Engineer: The target is a four helix bundle protein from Acidithiobacillaceae: MSDNVIPIVRQAHSRAVLRKYYFEINNQITHRIRRIQDVAQHDDCRFLGICDDLRDELSELTEICKDGTQQGFFLSKEETMESFRILTMMVSHMELMFLYSRKNSASTTHYRKEINATANEFLHRQARIAAIIV

The starting antibody Fv, numbered sequentially along each chain, is: VH: QVQLVQSGAEVKKPGASVKVSCKASGYGSNSGIMHWVRQAPGQGLEWMGYIAPRSGYKNYHQNFKDRVTMTRDTSISTAYMELSRLRSDDTAVYYCARRNEESPGSFSFDPWGQGTTVTVSS VL: DIVMSQSPSSLSASVGDRVTITCKSSQSSDWAELILRYAAWYQQKPGKSPKLLIYWASNRFSGVPDRFSGSGSGTDFTLTISSLQPEDFATYYCQQAFFGYTFGQGTKLEIK

Modelled complex:
Amino acid sequence: MSDNVIPIVRQAHSRAVLRKYYFEINNQITHRIRRIQDVAQHDDCRFLGICDDLRDELSELTEICKDGTQQGFFLSKEETMESFRILTMMVSHMELMFLYSRKNSASTTHYRKEINATANEFLHRQARIAAIIV
Amino acid sequence: QVQLVQSGAEVKKPGASVKVSCKASGYGSNSGIMHWVRQAPGQGLEWMGYIAPRSGYKNYHQNFKDRVTMTRDTSISTAYMELSRLRSDDTAVYYCARRNEESPGSFSFDPWGQGTTVTVSS
Amino acid sequence: DIVMSQSPSSLSASVGDRVTITCKSSQSSDWAELILRYAAWYQQKPGKSPKLLIYWASNRFSGVPDRFSGSGSGTDFTLTISSLQPEDFATYYCQQAFFGYTFGQGTKLEIK
């Protein structure tokens, strides 16, 4: 009753089931990160739905990572903490990019670059998790 | 800025289904994550799940996974929650609630719809 | 699910009083930092939907009076109303939003 998310990890599933579950989460995370990088690299993210797209992709990425934590995706508390630190930085850069988009935009170039750099760091950590599981 | 208006009260018999609508209006009405939360009479708040309106990504609480369906129609900025195989203990006020756009990364909820009372009785 | 235990379940106080409501997570201290990070507080008046007061454990939502403050340490989250006003009569709920979404059972605040 208490933690139906944790039973997958606690039930000592076969290696094949654990790999399939992690693969599915990895695919969802990778998809969102690629979308975030694509949207963040366009100069015209202001006011044409692109900023809403970025908000939605970051929110969904973070929700998927919360679900992944419940499923044991990040393998350790330490990796989880660092991954969520990076997600928080990405959200912060997005919010600053939106704030400065009304001010004709020299600052938005900086925050777009920071979003992409933060996304690449997250991908690097994700690849390390995948290498451990496989 | 975004306002959420829900469909009216429903009276249902056990075994039936109910579909509650939540119409968003205002800037950004088609973006964000829409949560559904219910409150049984005299009780606290119980999170049921969410749908992301642009992508359609969903996550349901385990207690509702077999009986709930969350959908949306972006052409009319409306989200739906359908609960099937109703029981008397599903009697509650059902709220939609939007991701807080002041701080989307906080996972807090603002605004909330006005609530839809669903009564399940024989 | 993580249980969020609020205390007190109800309290009665006078206008002008300082009141404190505490919420405690059932989860071990191992995850306390992440659970606290995404903590929120809501106010609900009879017959009305909840309203957001505090997010990120301590940030006031826009339009919320500055007499409302939030804080937290370990598994404990605290909402403080520094000078109680008549309109603060309501039920207050904490929320954790890291391992799913869980609300406390509520604290009913009655004024005098």
């Amino acid at each position: 009753m208490s933690d139906n998310v944790i039973p997958i990890v606690r039930q000592a599933h076969s290696r094949a089931v654990l790999r399939k579950y992690y693969f599915e989460i990895n695919n969802q995370i990778t998809h969102r990160i690629r979308r975030i990088q694509d949207v963040a690299q366009h100069d015209d993210c202001r006011f044409l739905g692109i900023c809403d797209d970025l908000r939605d992709e970051l929110s969904e990425l973070t929700e998927i990572c919360k679900d992944g934590t419940q499923q044991g995706f990040f393998l350790s508390k330490e990796e989880t903490m660092e991954s969520f630190r990076i997600l928080t930085m990405m959200v912060s850069h997005m919010e600053l990019m939106f704030l400065y988009s009304r001010k004709n935009s020299a600052s938005t170039t900086h925050y777009r670059k920071e979003i992409n750099a933060t996304a690449n760091e997250f991908l690097h950590r994700q690849a390390r998790i995948a290498a451990i599981i496989v | 800025q975004v306002q959420l208006v829900q469909s009216g009260a429903e009276v249902k018999k056990p075994g039936a289904s109910v579909k509650v609508s939540c119409k968003a209006s205002g800037y950004g009405s088609n973006s964000g994550i829409m949560h559904w939360v219910r409150q049984a009479p005299g009780q606290g708040l119980e999170w049921m799940g969410y749908i992301a309106p642009r992508s359609g990504y969903k996550n349901y609480h385990q207690n509702f996974k077999d009986r709930v369906t969350m959908t949306r129609d972006t052409s009319i900025s409306t989200a739906y929650m359908e609960l099937s195989r109703l029981r008397s203990d599903d009697t509650a006020v059902y709220y939609c609630a939007r991701r807080n756009e002041e701080s989307p990364g906080s996972f807090s909820f603002d605004p909330w719809g006005q609530g839809t009372t669903v009564t399940v009785s024989s | 699910d993580i249980v969020m235990s609020q205390s007190p379940s109800s309290l009665s106080a006078s206008v002008g009083d300082r009141v404190t409501i505490t919420c405690k997570s059932s989860q071990s201290s191992d995850w306390a930092e992440l659970i606290l990070r995404y903590a929120a507080w809501y106010q609900q008046k009879p017959g009305k939907s909840p309203k957001l007061l505090i997010y990120w454990a301590s940030n006031r939502f826009s339009g919320v009076p500055d007499r409302f403050s939030g804080s937290g340490s370990g598994t404990d989250f605290t909402l403080t109303i520094s000078s109680l006003q008549p309109e603060d009569f309501a039920t207050y709920y904490c929320q954790q939003a890291f391992f799913g979404y869980t609300f406390g059972q509520g604290t009913k605040l009655e004024i005098k």

Where do they meet?

Analyst: Mostly along the target's helices. The heavy chain faces an acidic stretch including Asp56, Glu60 and Glu63, while the light chain covers Lys66, Thr69, Met81 and Phe84. Antibody residues are marked heavy or light; the rest are the target's. All structures and binding effects here are computed, not measured.

Engineer: Briefly, what do light arginine 37 to tyrosine and light phenylalanine 99 to serine do to binding?

Analyst: They are predicted to impair it, so the baseline stays. Light position 37 only grazes the target either way, while light Ser99 gives up CDR-L3 packing against Thr69 and Gln70. The pose also shifts, and neither edit can be blamed alone.

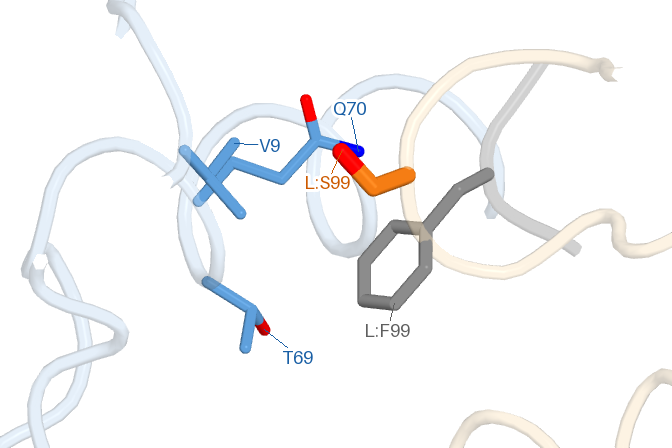
Light phenylalanine 99 to serine near Thr69 and Gln70, with the old side chain gray, the new orange and target residues blue. Only one of the repeated predictions is pictured each time, with dashes for its possible hydrogen bonds; the text follows the consensus of the predictions, so the two can differ.

Engineer: Would a candidate with heavy glutamate 101 to glutamine and heavy proline 104 to alanine beat the baseline?

Analyst: Most likely, by a wide predicted margin, and it becomes the baseline. In CDR-H3, heavy Gln101 trades a salt bridge to Arg55 for packing and a backbone hydrogen bond, and also bonds to Asp56. Heavy Ala104 rests against Arg55 and bonds through its backbone to Glu95, both of which proline only brushes. Removing negative charge near Asp56 and freeing the backbone may both help.

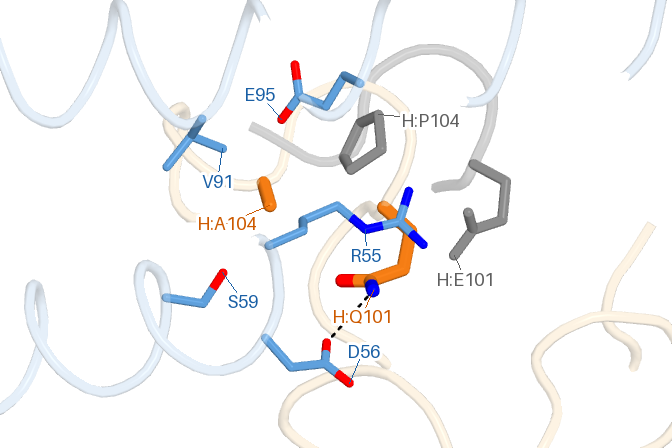
Heavy glutamate 101 to glutamine and proline 104 to alanine, with Arg55, Asp56 and Glu95.

Engineer: Categorise light arginine 37 to tryptophan with light tyrosine 38 to histidine.

Analyst: Strongly affinity-reducing, as modelled. CDR-L1 loses the hydrogen bonds that light Arg37 now makes to the Met81 backbone and light Tyr38 to Thr88. Neither new ring finds a firm contact.

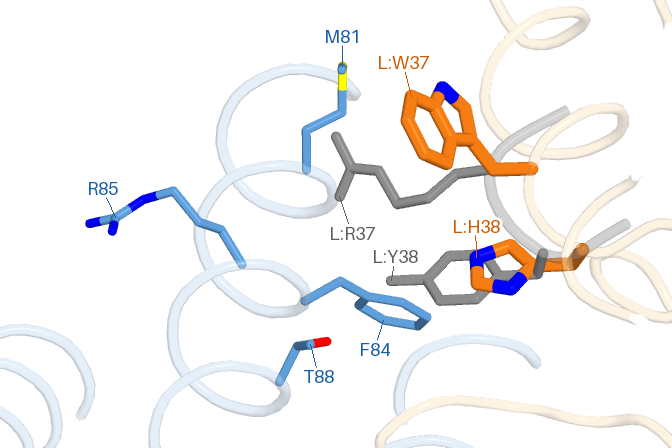
Light arginine 37 to tryptophan and tyrosine 38 to histidine, with Met81, Phe84 and Thr88.

Engineer: What is the net effect of heavy serine 55 to aspartate and light phenylalanine 98 to tyrosine?

Analyst: A large predicted loss in binding. In CDR-H2, heavy Asp55 loses serine's hydrogen bond to Glu60, which may repel it. Light Tyr98 gains a backbone bond to Gln70 but leaves Phe84. Either edit could be responsible.

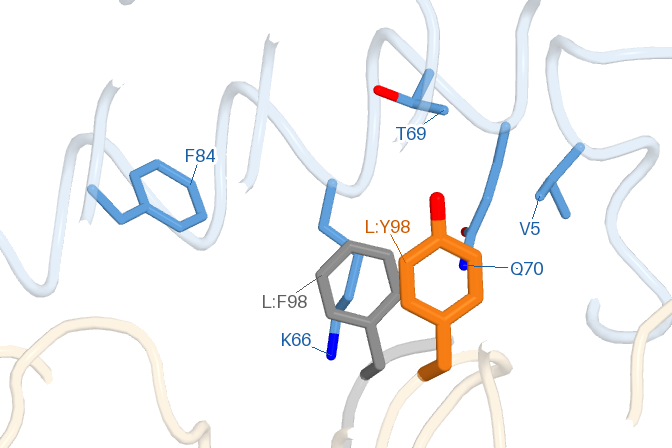
Light phenylalanine 98 to tyrosine, with Lys66, Gln70 and Phe84.

Engineer: How would light arginine 37 to methionine alone change the interaction?

Analyst: It is expected to weaken it greatly. The hydrogen bond to the Met81 backbone disappears, and no stable contact replaces it. Methionine is long but cannot donate that bond, suggesting that arginine's polar tip matters.

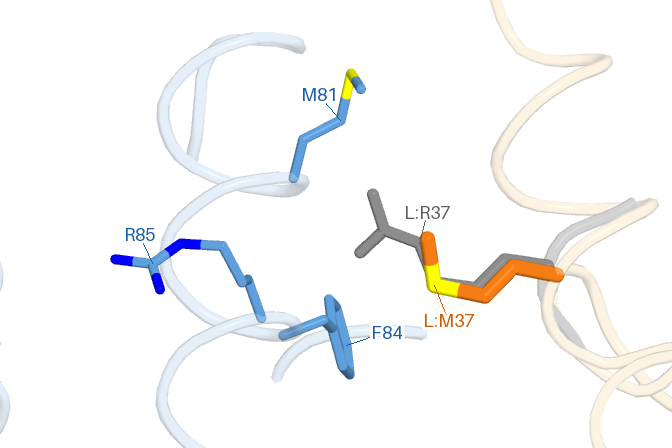
Light arginine 37 to methionine, with Met81, Phe84 and Arg85.

Engineer: In brief, heavy phenylalanine 107 to serine and binding?

Analyst: It improves predicted binding and joins the baseline. The CDR-H3 ring lies against Thr62, Lys66 and Phe84, whereas serine hydrogen-bonds to Glu63 and Lys66. A small hydroxyl seems to suit these charged neighbours, and light Leu34 takes up packing against Phe84.

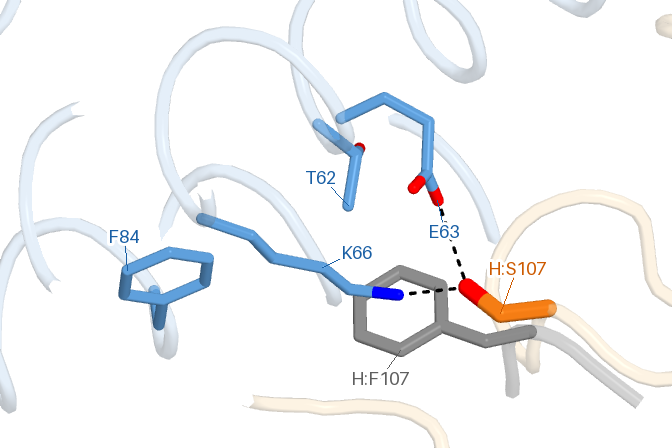
Heavy phenylalanine 107 to serine, with Thr62, Glu63, Lys66 and Phe84.

Engineer: If built, would heavy glycine 105 to methionine beat this baseline?

Analyst: Probably not; it is predicted to fall short. Methionine reaches Phe84 and Leu87, but glycine's backbone bond to Glu95 goes, and light Leu34 comes off Phe84. The added CDR-H3 bulk apparently fails to repay those losses.

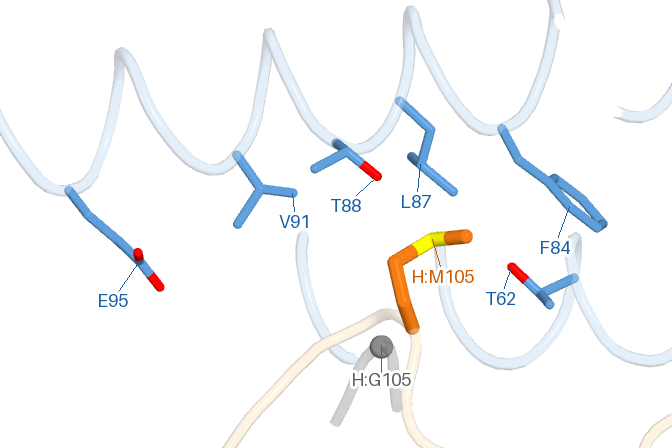
Heavy glycine 105 to methionine, with Phe84, Leu87 and Glu95.

Engineer: How would you classify heavy tyrosine 50 to lysine?

Analyst: About affinity-neutral in the prediction, so tyrosine stays. Lysine keeps the packing against Glu63 and adds salt bridges to Glu63 and Asp67. Nearby, heavy Arg54 loses contacts with Asp56 and Glu60, perhaps cancelling the gain.

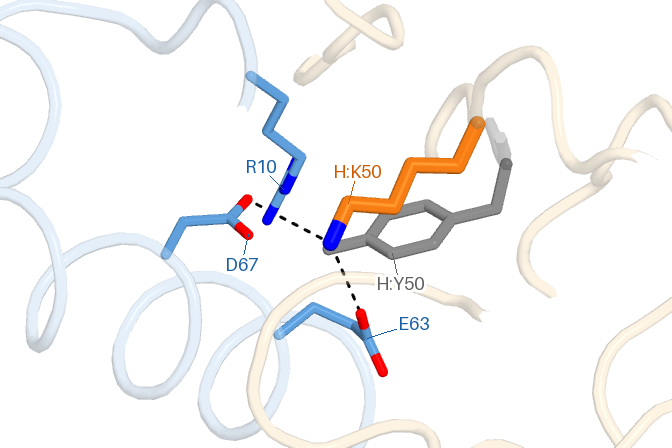
Heavy tyrosine 50 to lysine, with Glu63 and Asp67.

Engineer: What does heavy isoleucine 33 to proline do overall?

Analyst: It gives a net loss in computed binding. Isoleucine in CDR-H1 sits against Glu60, while proline merely skims Asp56. The pose moves and heavy Arg54 loses packing against Asp53 and Asp56, possibly because proline constrains the loop.

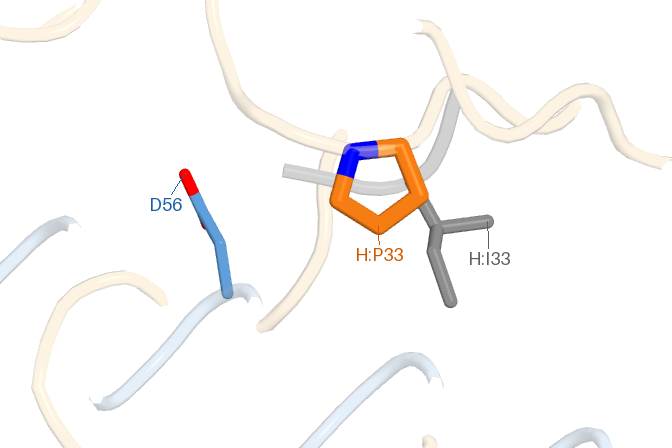
Heavy isoleucine 33 to proline near Asp56, with the old binder laid onto the new pose.

Engineer: How would heavy lysine 58 to tyrosine with light tyrosine 38 to glutamine affect the interaction?

Analyst: The prediction is a much weaker one. Heavy Tyr58 keeps the backbone bond to His13 and adds packing there, but light Gln38 loses the ring's current contacts with Thr62 and Lys66. That loss is a plausible cause, though the pairing leaves it open.

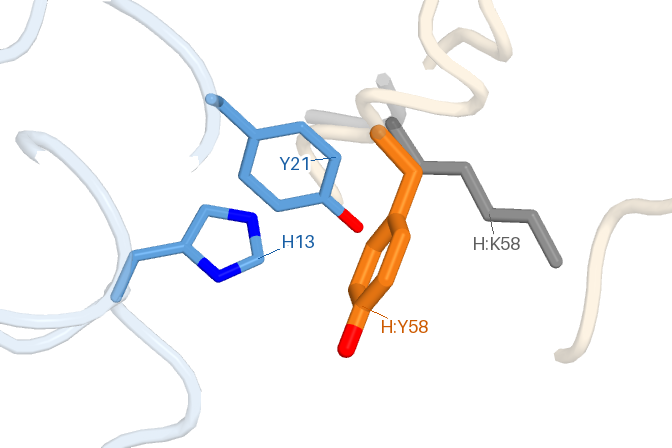
Heavy lysine 58 to tyrosine, with His13 and Tyr21.

Engineer: Briefly, heavy tyrosine 27 to asparagine plus heavy tyrosine 57 to glutamine?

Analyst: They impair modelled binding. Heavy Tyr27 is peripheral, but heavy Tyr57 nestles among His13, Leu18, Tyr21 and Ile64 and hydrogen-bonds to Asp67. Glutamine hardly reaches that patch and the pose shifts, so the missing CDR-H2 ring probably matters more.

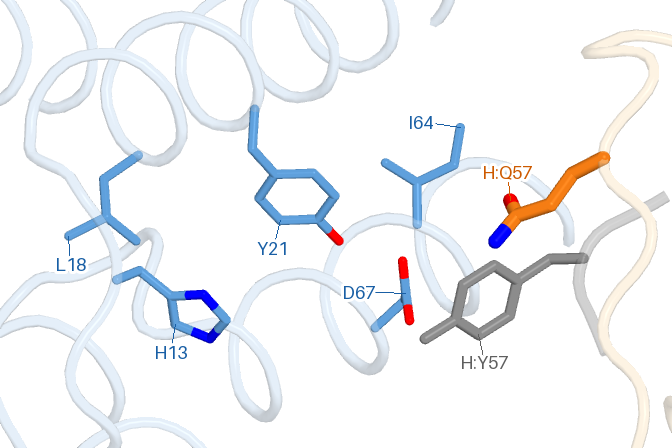
Heavy tyrosine 57 to glutamine, with His13, Leu18, Tyr21, Ile64 and Asp67.

Engineer: Would a candidate with light aspartate 30 to tyrosine outdo the baseline?

Analyst: Probably not; they are predicted to be about even, so aspartate stays. Tyrosine forfeits the salt bridge to Lys77 but keeps the packing and backbone bond, and adds contact with Asn4. The charge at this CDR-L1 position looks replaceable.

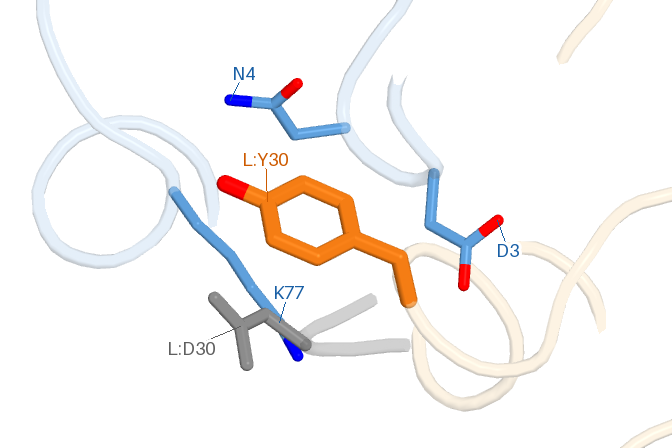
Light aspartate 30 to tyrosine, with Asn4 and Lys77.

Engineer: Categorise heavy tyrosine 57 to arginine with heavy glutamine 101 to arginine.

Analyst: Affinity-reducing, by prediction. Heavy Arg57 forms a salt bridge to Asp67 and a hydrogen bond to Gln28, but abandons His13, Leu18 and Tyr21. Heavy Arg101 loses the packing against Arg55, perhaps through charge repulsion. Both could contribute.

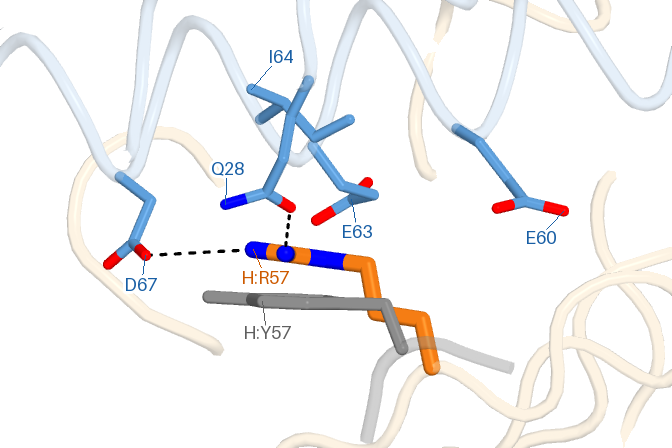
Heavy tyrosine 57 to arginine near Gln28, Ile64 and Asp67, with the old binder laid onto the new pose.

Engineer: What is the net effect of heavy proline 53 to leucine and light alanine 97 to leucine?

Analyst: A loss in expected binding, which their own contacts don't explain. Heavy Pro53 has little contact to lose, and light Leu97 keeps the backbone bond to Lys66. However, heavy Arg54 loses its Asp56 salt bridge and its backbone bond to Glu60, suggesting a disturbed CDR-H2.

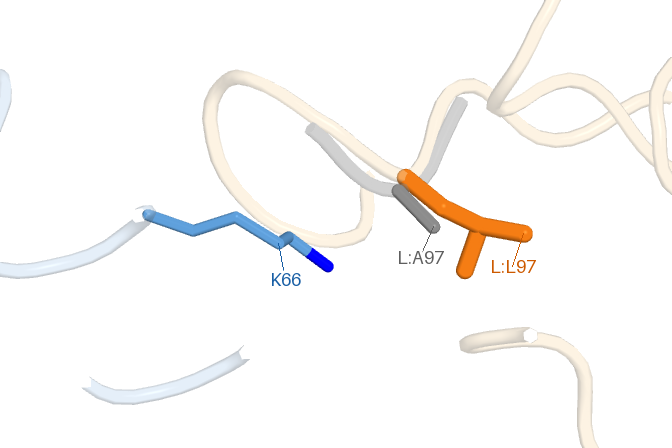
Light alanine 97 to leucine, with Lys66.

Engineer: How would heavy asparagine 59 to isoleucine change the interaction?

Analyst: It is predicted to weaken it. Isoleucine touches Asp67 but cannot replace asparagine's hydrogen bond to it, and heavy Tyr57 slips away from His13, Leu18 and Tyr21. The bond may help seat that ring.

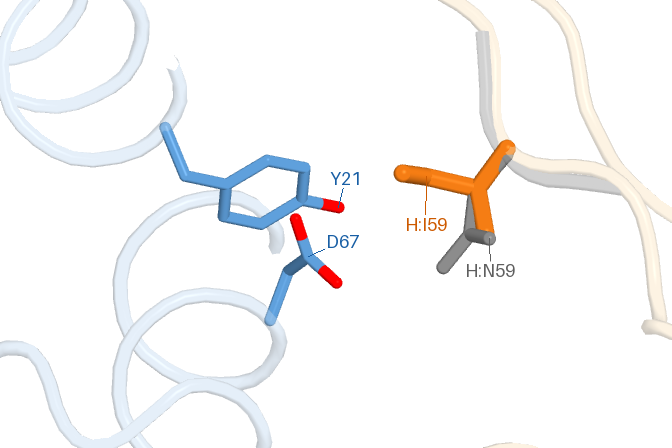
Heavy asparagine 59 to isoleucine near Tyr21 and Asp67, with the old binder laid onto the new pose.

Engineer: Which candidate is best overall?

Analyst: The one carrying heavy glutamate 101 to glutamine, heavy proline 104 to alanine and heavy phenylalanine 107 to serine, predicted to bind far better than the start: VH: QVQLVQSGAEVKKPGASVKVSCKASGYGSNSGIMHWVRQAPGQGLEWMGYIAPRSGYKNYHQNFKDRVTMTRDTSISTAYMELSRLRSDDTAVYYCARRNQESAGSSSFDPWGQGTTVTVSS VL: DIVMSQSPSSLSASVGDRVTITCKSSQSSDWAELILRYAAWYQQKPGKSPKLLIYWASNRFSGVPDRFSGSGSGTDFTLTISSLQPEDFATYYCQQAFFGYTFGQGTKLEIK

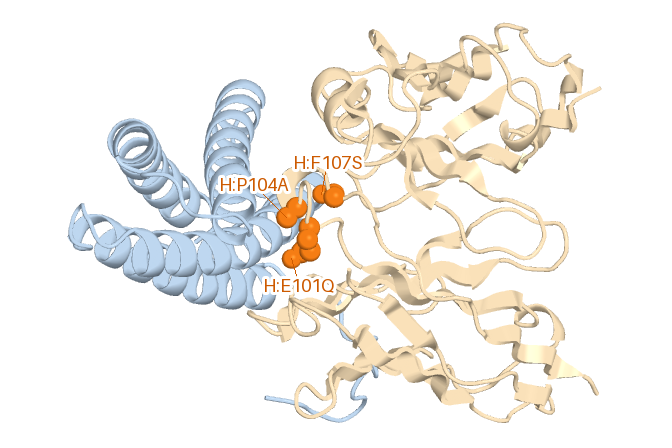
The whole final complex, with the target pale blue, the binder pale orange and side chains that differ from the start as orange spheres.

Engineer: What does this target want from a binder?

Analyst: In CDR-H3, the predictions favor uncharged, mostly small residues: heavy Gln101 and Ala104 together against Arg55, heavy Gly105 offering its backbone to Glu95, and heavy Ser107 bonding to Glu63 and Lys66.

Along the acidic stretch, they favor keeping heavy Ile33 for packing, heavy Arg54 for salt bridges, heavy Ser55 and Asn59 for hydrogen bonds, and the ring of heavy Tyr57. Light Arg37 is the best-supported residue to keep on its chain. The rings of light Tyr38, Phe98 and Phe99 also look useful, though their evidence, like that for heavy Ser55 and Tyr57, comes from paired edits.

They disfavor proline at heavy 33 and trading hydrogen bonds for hydrophobic side chains at heavy 59, heavy 105 or light 37. Even on this acidic surface, added positive charge brings no predicted gain in candidates that lose existing contacts.